The C-terminal domain of the bacterial type VI secretion immunity protein Tdi1 poses a mixed chemical problem. Its binding site sets nonpolar side chains beside acidic groups and exposed backbone, so a binder has to cover greasy surface while satisfying the polar atoms it takes away from water.

The target sequence is: MTVEGFQLIGQRPMVEAMPAWAPRFPQFDLVFGYSDLGHTFLVNSQSGECAVLHPYRAAAKGYGAFADPAEFADRVLREQGFADHVLRTEHVARIRDLLGPLAPEQVYIATPYPFLGGSEAPDTYDTGELWTFLELVAQAQQLR

The starting binder is an antibody Fv: VH: QVQLQESGPGLVKPSETLSLTCTVSGFPVSRGFWHWVRQAPGKGLEWLGVILNGRSTYYNTPFTSRLTISVDTSKNQFSLKLSSVTAADTAVYYCARFNISGISHWGQGTLVTVSS VL: EIVLTQSPDFQSVTPKEKVTITCRASQSVLLLLHWYQQKPDQSPKLLIKHATTLESGIPSRFSGSGSGTDFTLTINSLEAEDAATYYCQQNVLFPYTFGQGTKLEIK

A model of the two together, with the target as the first chain:
């Protein structure tokens, strides 16, 4: 686990790892990382185009093409604005102080989900397995 | 391995405060969602409330004025206080840890009788 | 508050029969619907989480289906040890709620 608020992983097909989401964003086919708050990093394997999936908004924001995950991490994930506003590293630090560090492929989960009225106060978070979280929150977003 | 055990008086007089403690082993009470659930004799399960990560509390609507859930991190315990009890509060009381991620651990339950 | 209504309240059953128990929510609970078994004088035991996922150690004759507002617990080929009360439970919103329970007895 890193204090940066994200982890890069071996690239996985979205249809295998996050099947409720894959049909929604067909321009991307691989997932290669995630944030402590459950964002996922997506890539089009042919063009190198990358995006960040926002689970509570059911949206993906594109960032253009990159040569590899390390370039994406350096230019997007470590950029201060992204760290402050997407990764929310100060917010995550408060959650970590209360709940402890994450194990691999675990994330902090807002309870209830923000779109169901959750406050996102640091003490109202739970921890859970990333891939299960993505499938549950997709159902909450009424994805089909 | 997480284990939960309820303790407290089995008999409480009407109008007094029912007080129970759940001792948690194998996991810090400062983390997790810690619930109280009760079951009146011959009746169904009734969720009373929860304390989240030792901080925020949420109570079932009928109990918002009478119920307090708190933690004691030094003893790794969480507690229930239910004020102004009546015979209707006679039940088996369970402490439990369960959450959205599928964790489910329950104490063995303790019967509390409100005798008038 | 989300009300969960189970059906039937009570059923007398014969071993080897297929048993279905339903749970209907007053509003969508998504997949955040769980089934518990409670035998006399015992704590509730999680059978199925997230509507369909069998908890570790639970026999395969138990299964769950549904999403949204309508859910079913199925016991395929009932065994005598399955005599118990069954509860559905939602944890999508506070207050968390349980169904009123379904009691199964052996004929």

Every structure and binding effect here is computed, not measured. H: and L: mark the binder's heavy and light chains, and residues without a prefix belong to the target. Numbering is sequential along each chain. Each round is compared with the reference, the best design so far.

Round 1 changes H:asparagine 53 to glycine and L:leucine 31 to aspartate. The variant's predicted affinity is far lower. In the reference, H:Asn53 in CDR-H2 rests against Leu99 and hydrogen-bonds to the backbone of Asp123 and Tyr125, while L:Leu31 in CDR-L1 covers Leu136 and Gln139. The variant cannot be placed reliably on the target. Either removing the amide or putting charge beside a leucine could be responsible.

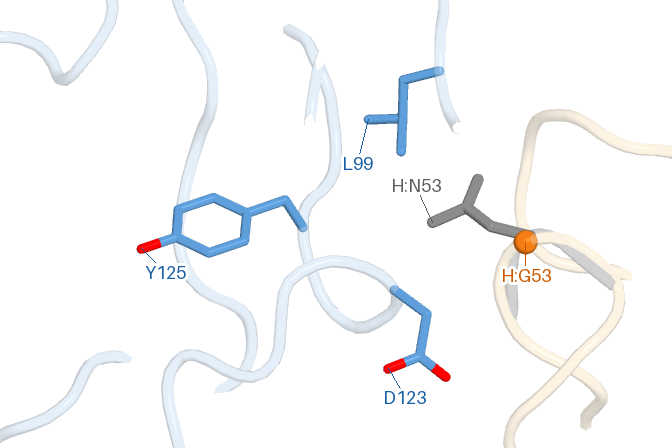
H:asparagine 53 (gray) to glycine (orange), overlaid on the reference pose, with target Leu99, Asp123 and Tyr125 in blue. In every panel, a dashed line is a polar contact in that particular model; the text goes by what most predictions agree on, which may be fewer bonds.

In round 2, changing H:serine 56 to lysine sharply decreases predicted affinity. This CDR-H2 serine hydrogen-bonds to Asp123 through both backbone and side chain. Lysine offers a complementary charge, yet yields no dependable pose, which suggests that the short hydroxyl's geometry matters more.

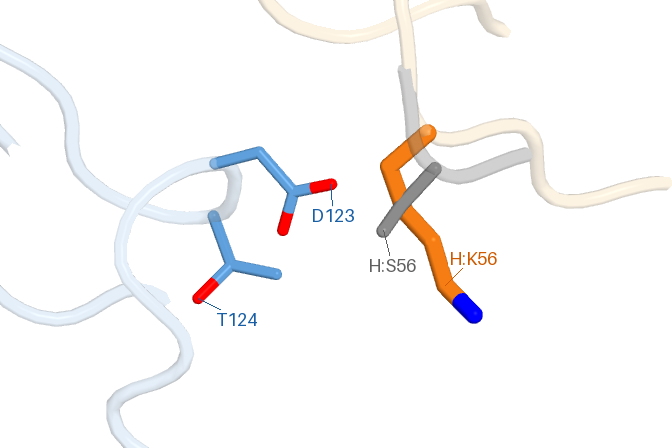
H:serine 56 to lysine, beside Asp123 and Thr124.

Applied to the reference in round 3, L:histidine 50 to asparagine strongly disfavors modelled binding. The CDR-L2 histidine lies against Leu136 on a target helix. The variant's placement is uncertain, but a small amide plausibly covers that leucine less well than a ring.

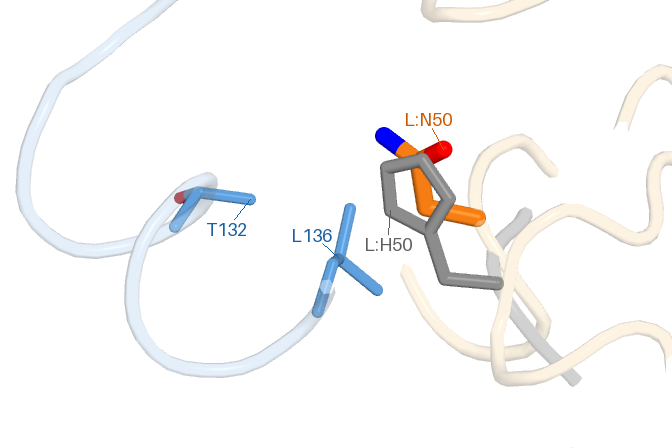
L:histidine 50 to asparagine, near Thr132 and Leu136.

Round 4 pairs H:asparagine 99 to aspartate with L:valine 92 to alanine, and this variant is expected to bind far worse. H:Asn99 in CDR-H3 hydrogen-bonds to Asp126, whereas L:Val92 in CDR-L3 only grazes Pro112 and Leu116. No trustworthy complex emerges. Facing Asp126 with another acid is the likelier cause, though the changes are not tested separately.

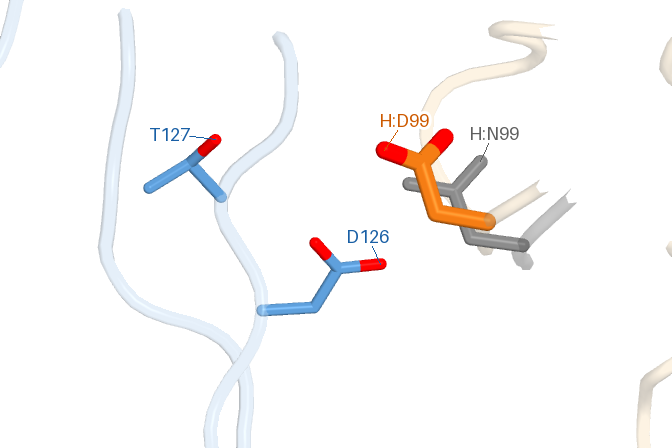
H:asparagine 99 to aspartate, with Asp126 and Thr127.

For round 5, with H:arginine 31 to tyrosine and H:serine 56 to arginine, predicted affinity is far lower. H:Arg31 in CDR-H1 normally leans on Leu99, and the new side chains' contacts are unresolved. Losing the serine's bond to Asp123 would fit round 2, but the tyrosine may also contribute.

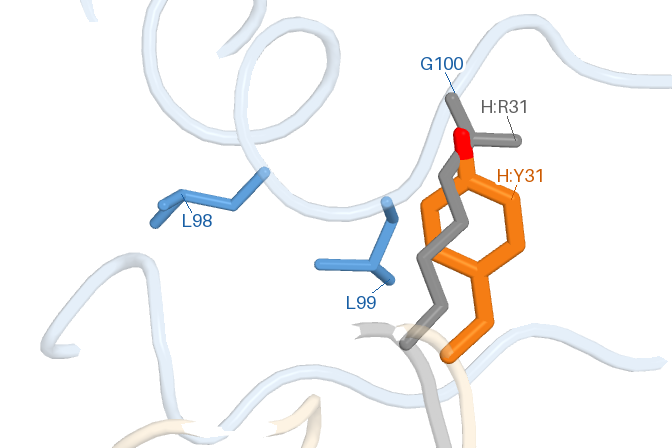
H:arginine 31 to tyrosine, near Leu98, Leu99 and Gly100.

Introducing H:arginine 55 to glutamate in round 6 greatly decreases computed affinity. The CDR-H2 arginine lies against Asp123. Reversing its charge probably creates repulsion there, although the variant has no settled pose to confirm it.

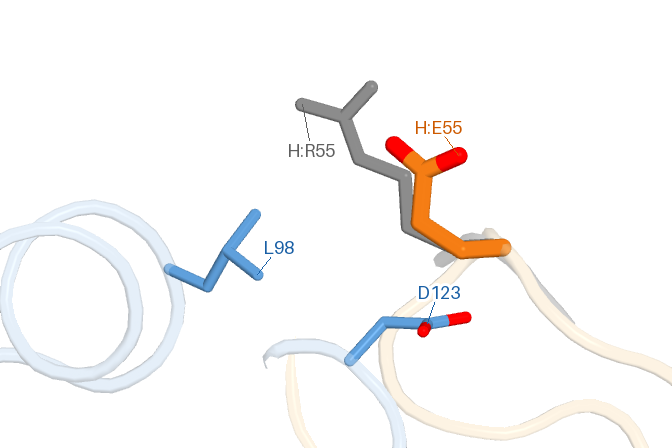
H:arginine 55 to glutamate, with Leu98 and Asp123.

In round 7, L:leucine 30 to aspartate strongly disfavors predicted binding. This CDR-L1 leucine contacts the helical residues Gln139 and Ala140. The variant cannot be positioned with confidence, perhaps because a carboxylate would shed water here without gaining a charged partner.

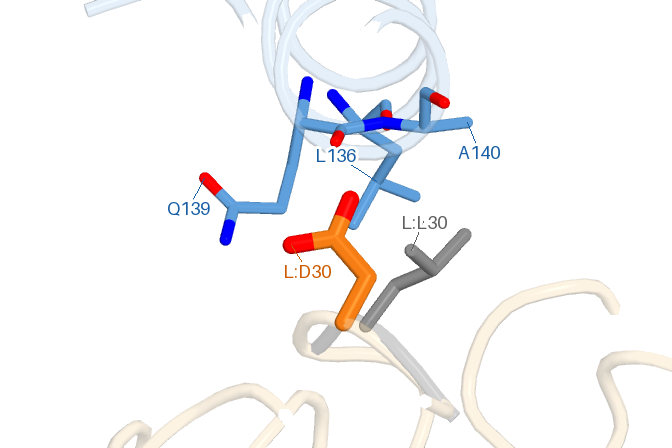
L:leucine 30 to aspartate, overlaid on the reference pose, with Leu136, Gln139 and Ala140.

Round 8 takes H:isoleucine 100 to leucine, and the variant is predicted to bind worse. The CDR-H3 isoleucine sits against Tyr113, while leucine gives no reliable arrangement. Since the two are isomers, branching may matter, either for fit or for the loop's shape.

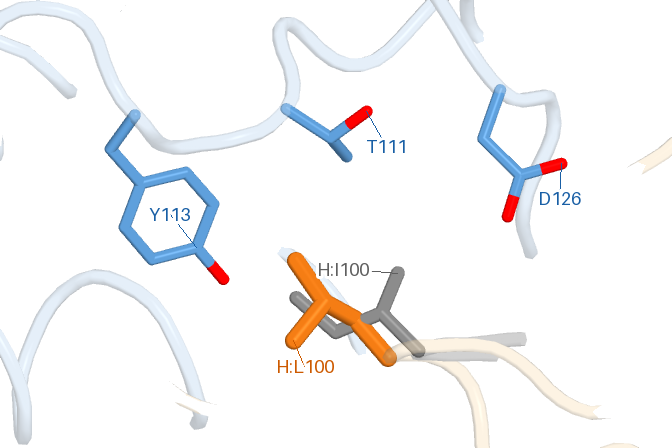
H:isoleucine 100 to leucine, among Thr111, Tyr113 and Asp126.

The round 9 variant, H:isoleucine 100 to glutamine, has far lower predicted affinity. Its contacts are also uncertain. Glutamine gives up both isoleucine's shape and its nonpolar character beside Tyr113, which may explain why it costs more than leucine. The starting design is still the reference.

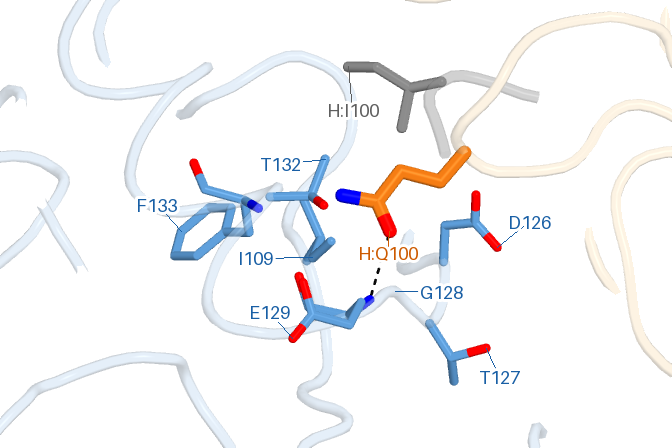
H:isoleucine 100 to glutamine, with target residues including Ile109, Asp126 and Phe133.

Changing L:leucine 30 to tyrosine in round 10 greatly increases predicted affinity. Where leucine touches Gln139 and Ala140, tyrosine keeps Ala140 and reaches Leu116 and Leu143. The larger ring appears to bridge nonpolar surface between the helix and a neighboring loop, consistent with aspartate's poor showing. This variant becomes the reference.

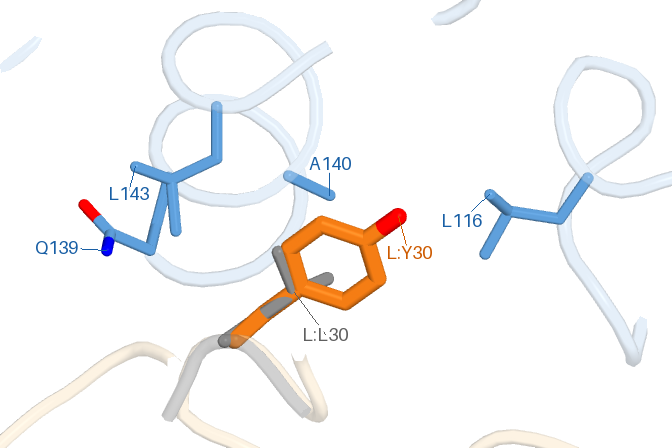
L:leucine 30 to tyrosine, with Leu116, Gln139, Ala140 and Leu143.

Applied to that reference in round 11, L:phenylalanine 94 to tryptophan favors modelled binding. The CDR-L3 phenylalanine has no consistent target contact, but the broader indole reaches Pro112, and proline rings often stack well on aromatics. Elsewhere, H:Ser101 loses its hydrogen bond to Asp126, apparently an affordable price. The tryptophan is carried forward.

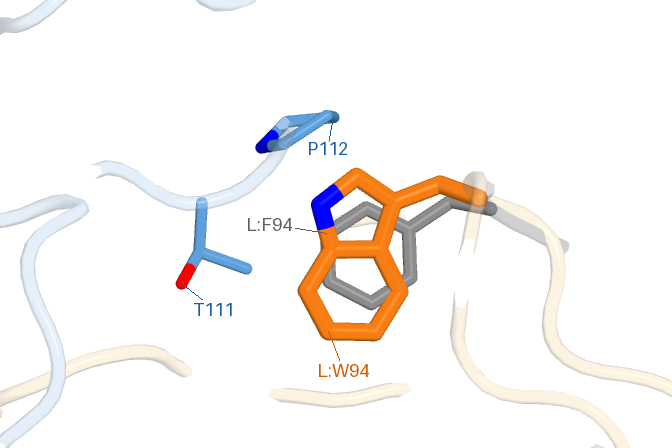
L:phenylalanine 94 to tryptophan, beside Thr111 and Pro112.

With H:arginine 31 to histidine in round 12, the design is expected to bind worse. Histidine keeps the contact with Leu99 and hydrogen-bonds to its backbone, so the contacts do not explain the decline. Arginine stays.

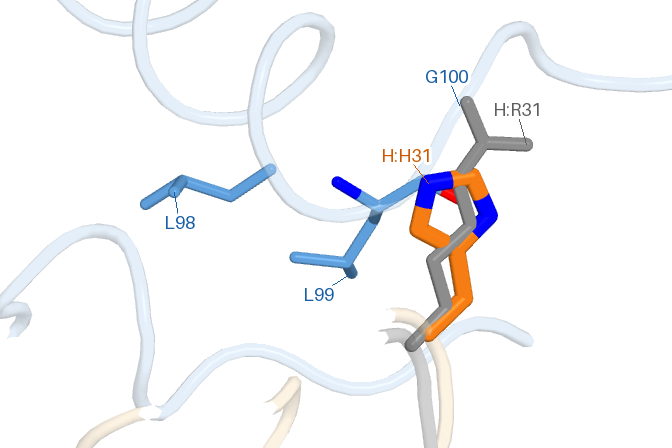
H:arginine 31 to histidine, near Leu98, Leu99 and Gly100.

Round 13 combines H:isoleucine 100 to tryptophan with H:serine 101 to tryptophan, and predicted affinity is far lower. In the reference, H:Ile100 touches Tyr113 and Asp126, its backbone hydrogen-bonding to the latter, and H:Ser101 bonds to the backbone of Thr127. The variant has no convincing pose and is dropped. Adjacent indoles may overcrowd CDR-H3, but neither can be blamed alone.

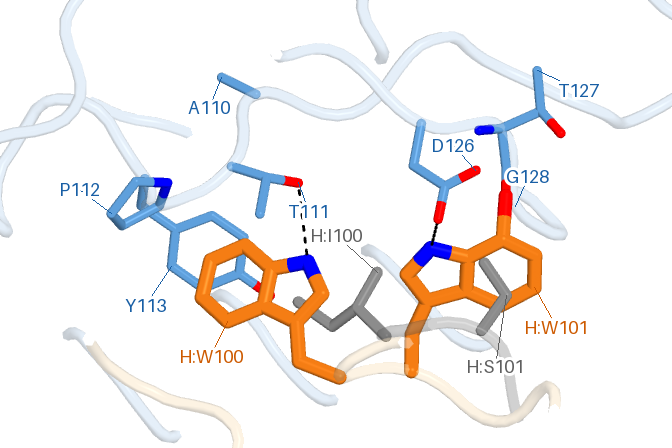
H:isoleucine 100 and H:serine 101, each to tryptophan, with target residues including Tyr113, Asp126 and Thr127.

Introducing H:serine 101 to methionine and L:tyrosine 30 to phenylalanine in round 14 increases computed affinity. Methionine trades the hydrogen bond to Thr127 for packing against Ile109, Gly128, Thr132 and Phe133, a largely nonpolar patch that should suit a flexible thioether. L:Phe30 retains Leu116 and Ala140 but loses the Gln139 contact that tyrosine makes in the reference. The methionine is a tempting explanation, but the gain belongs to the pair, and both enter the reference.

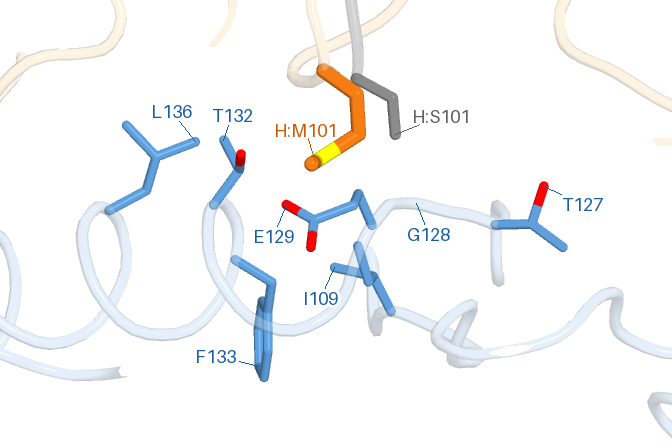
H:serine 101 to methionine, with target residues including Ile109, Gly128, Thr132 and Phe133.

In round 15, H:serine 56 to aspartate disfavors predicted binding. The backbone hydrogen bond to Asp123 survives, but the side-chain bond gives way to contact between like charges. Repulsion probably adds to the loss of the hydroxyl, a loss shared with the lysine and arginine variants. Serine is retained.

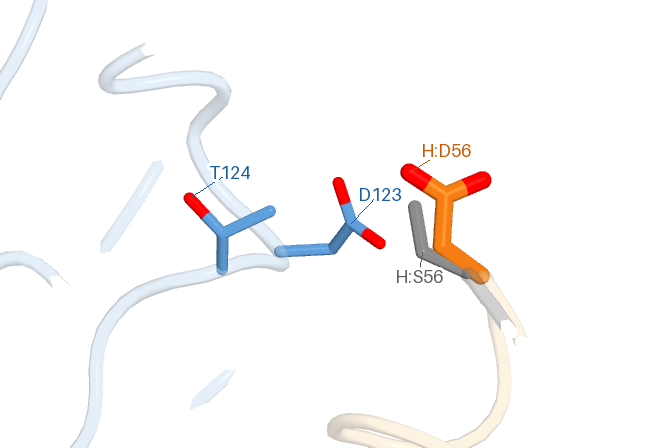
H:serine 56 to aspartate, beside Asp123 and Thr124.

Round 16 changes H:leucine 52 to proline and L:phenylalanine 30 to leucine, and the variant is predicted to bind far worse. H:Leu52 in CDR-H2 rests on Thr124, whereas proline merely brushes Asp123, and H:Phe33 picks up the Thr124 contact. L:Leu30 holds Ala140 but loses Leu116. Round 10 suggests that removing the ring is costly, and proline may also distort its loop. Neither change is kept.

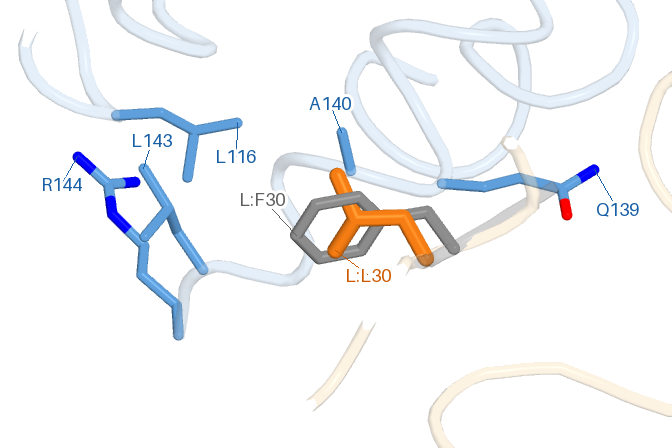
L:phenylalanine 30 to leucine, with Leu116, Gln139, Ala140, Leu143 and Arg144.

The best design overall comes from round 14. It differs from the start by H:Met101, L:Phe30 and L:Trp94, has a confidently modelled interface, and is predicted to bind far better.

Its sequence is: VH: QVQLQESGPGLVKPSETLSLTCTVSGFPVSRGFWHWVRQAPGKGLEWLGVILNGRSTYYNTPFTSRLTISVDTSKNQFSLKLSSVTAADTAVYYCARFNIMGISHWGQGTLVTVSS VL: EIVLTQSPDFQSVTPKEKVTITCRASQSVFLLLHWYQQKPDQSPKLLIKHATTLESGIPSRFSGSGSGTDFTLTINSLEAEDAATYYCQQNVLWPYTFGQGTKLEIK

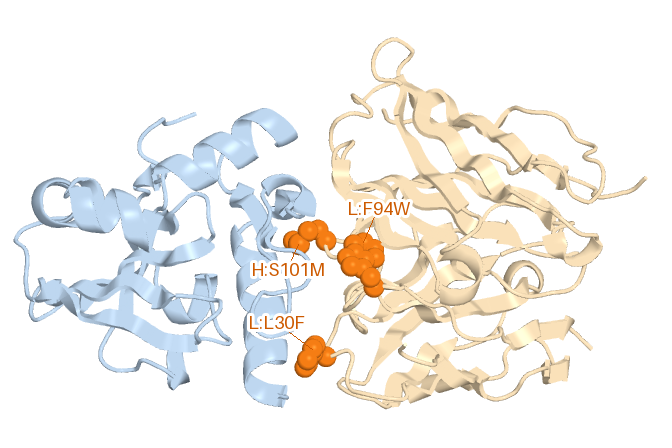
The final complex, with the target pale blue, the binder pale orange and the side chains that differ from the start as orange spheres.

Against this target, the predictions favor short, neutral hydrogen-bonding groups around the acidic stretch: H:Ser56 at Asp123, H:Asn99 at Asp126 and H:Asn53 along the backbone, though the asparagines are tested only in paired changes. Arginine is preferred to the alternatives tried at H:31 and H:55, and H:Phe33 and H:Leu52 supply nearby packing.

On the nonpolar surfaces, they favor an aromatic ring at L:30 spanning Leu116 and Ala140, tryptophan at L:94 on Pro112, isoleucine at H:100 against Tyr113 and, probably, methionine at H:101 toward Ile109 and Phe133. L:His50, L:Leu31 and L:Leu32 together cover Leu136. The predictions argue against acids facing the target's aspartates or its nonpolar helix surface, long basic side chains at H:56, and amides at H:100 or L:50. On less direct evidence, they also disfavor glycine at H:53, proline at H:52 and neighboring tryptophans in CDR-H3.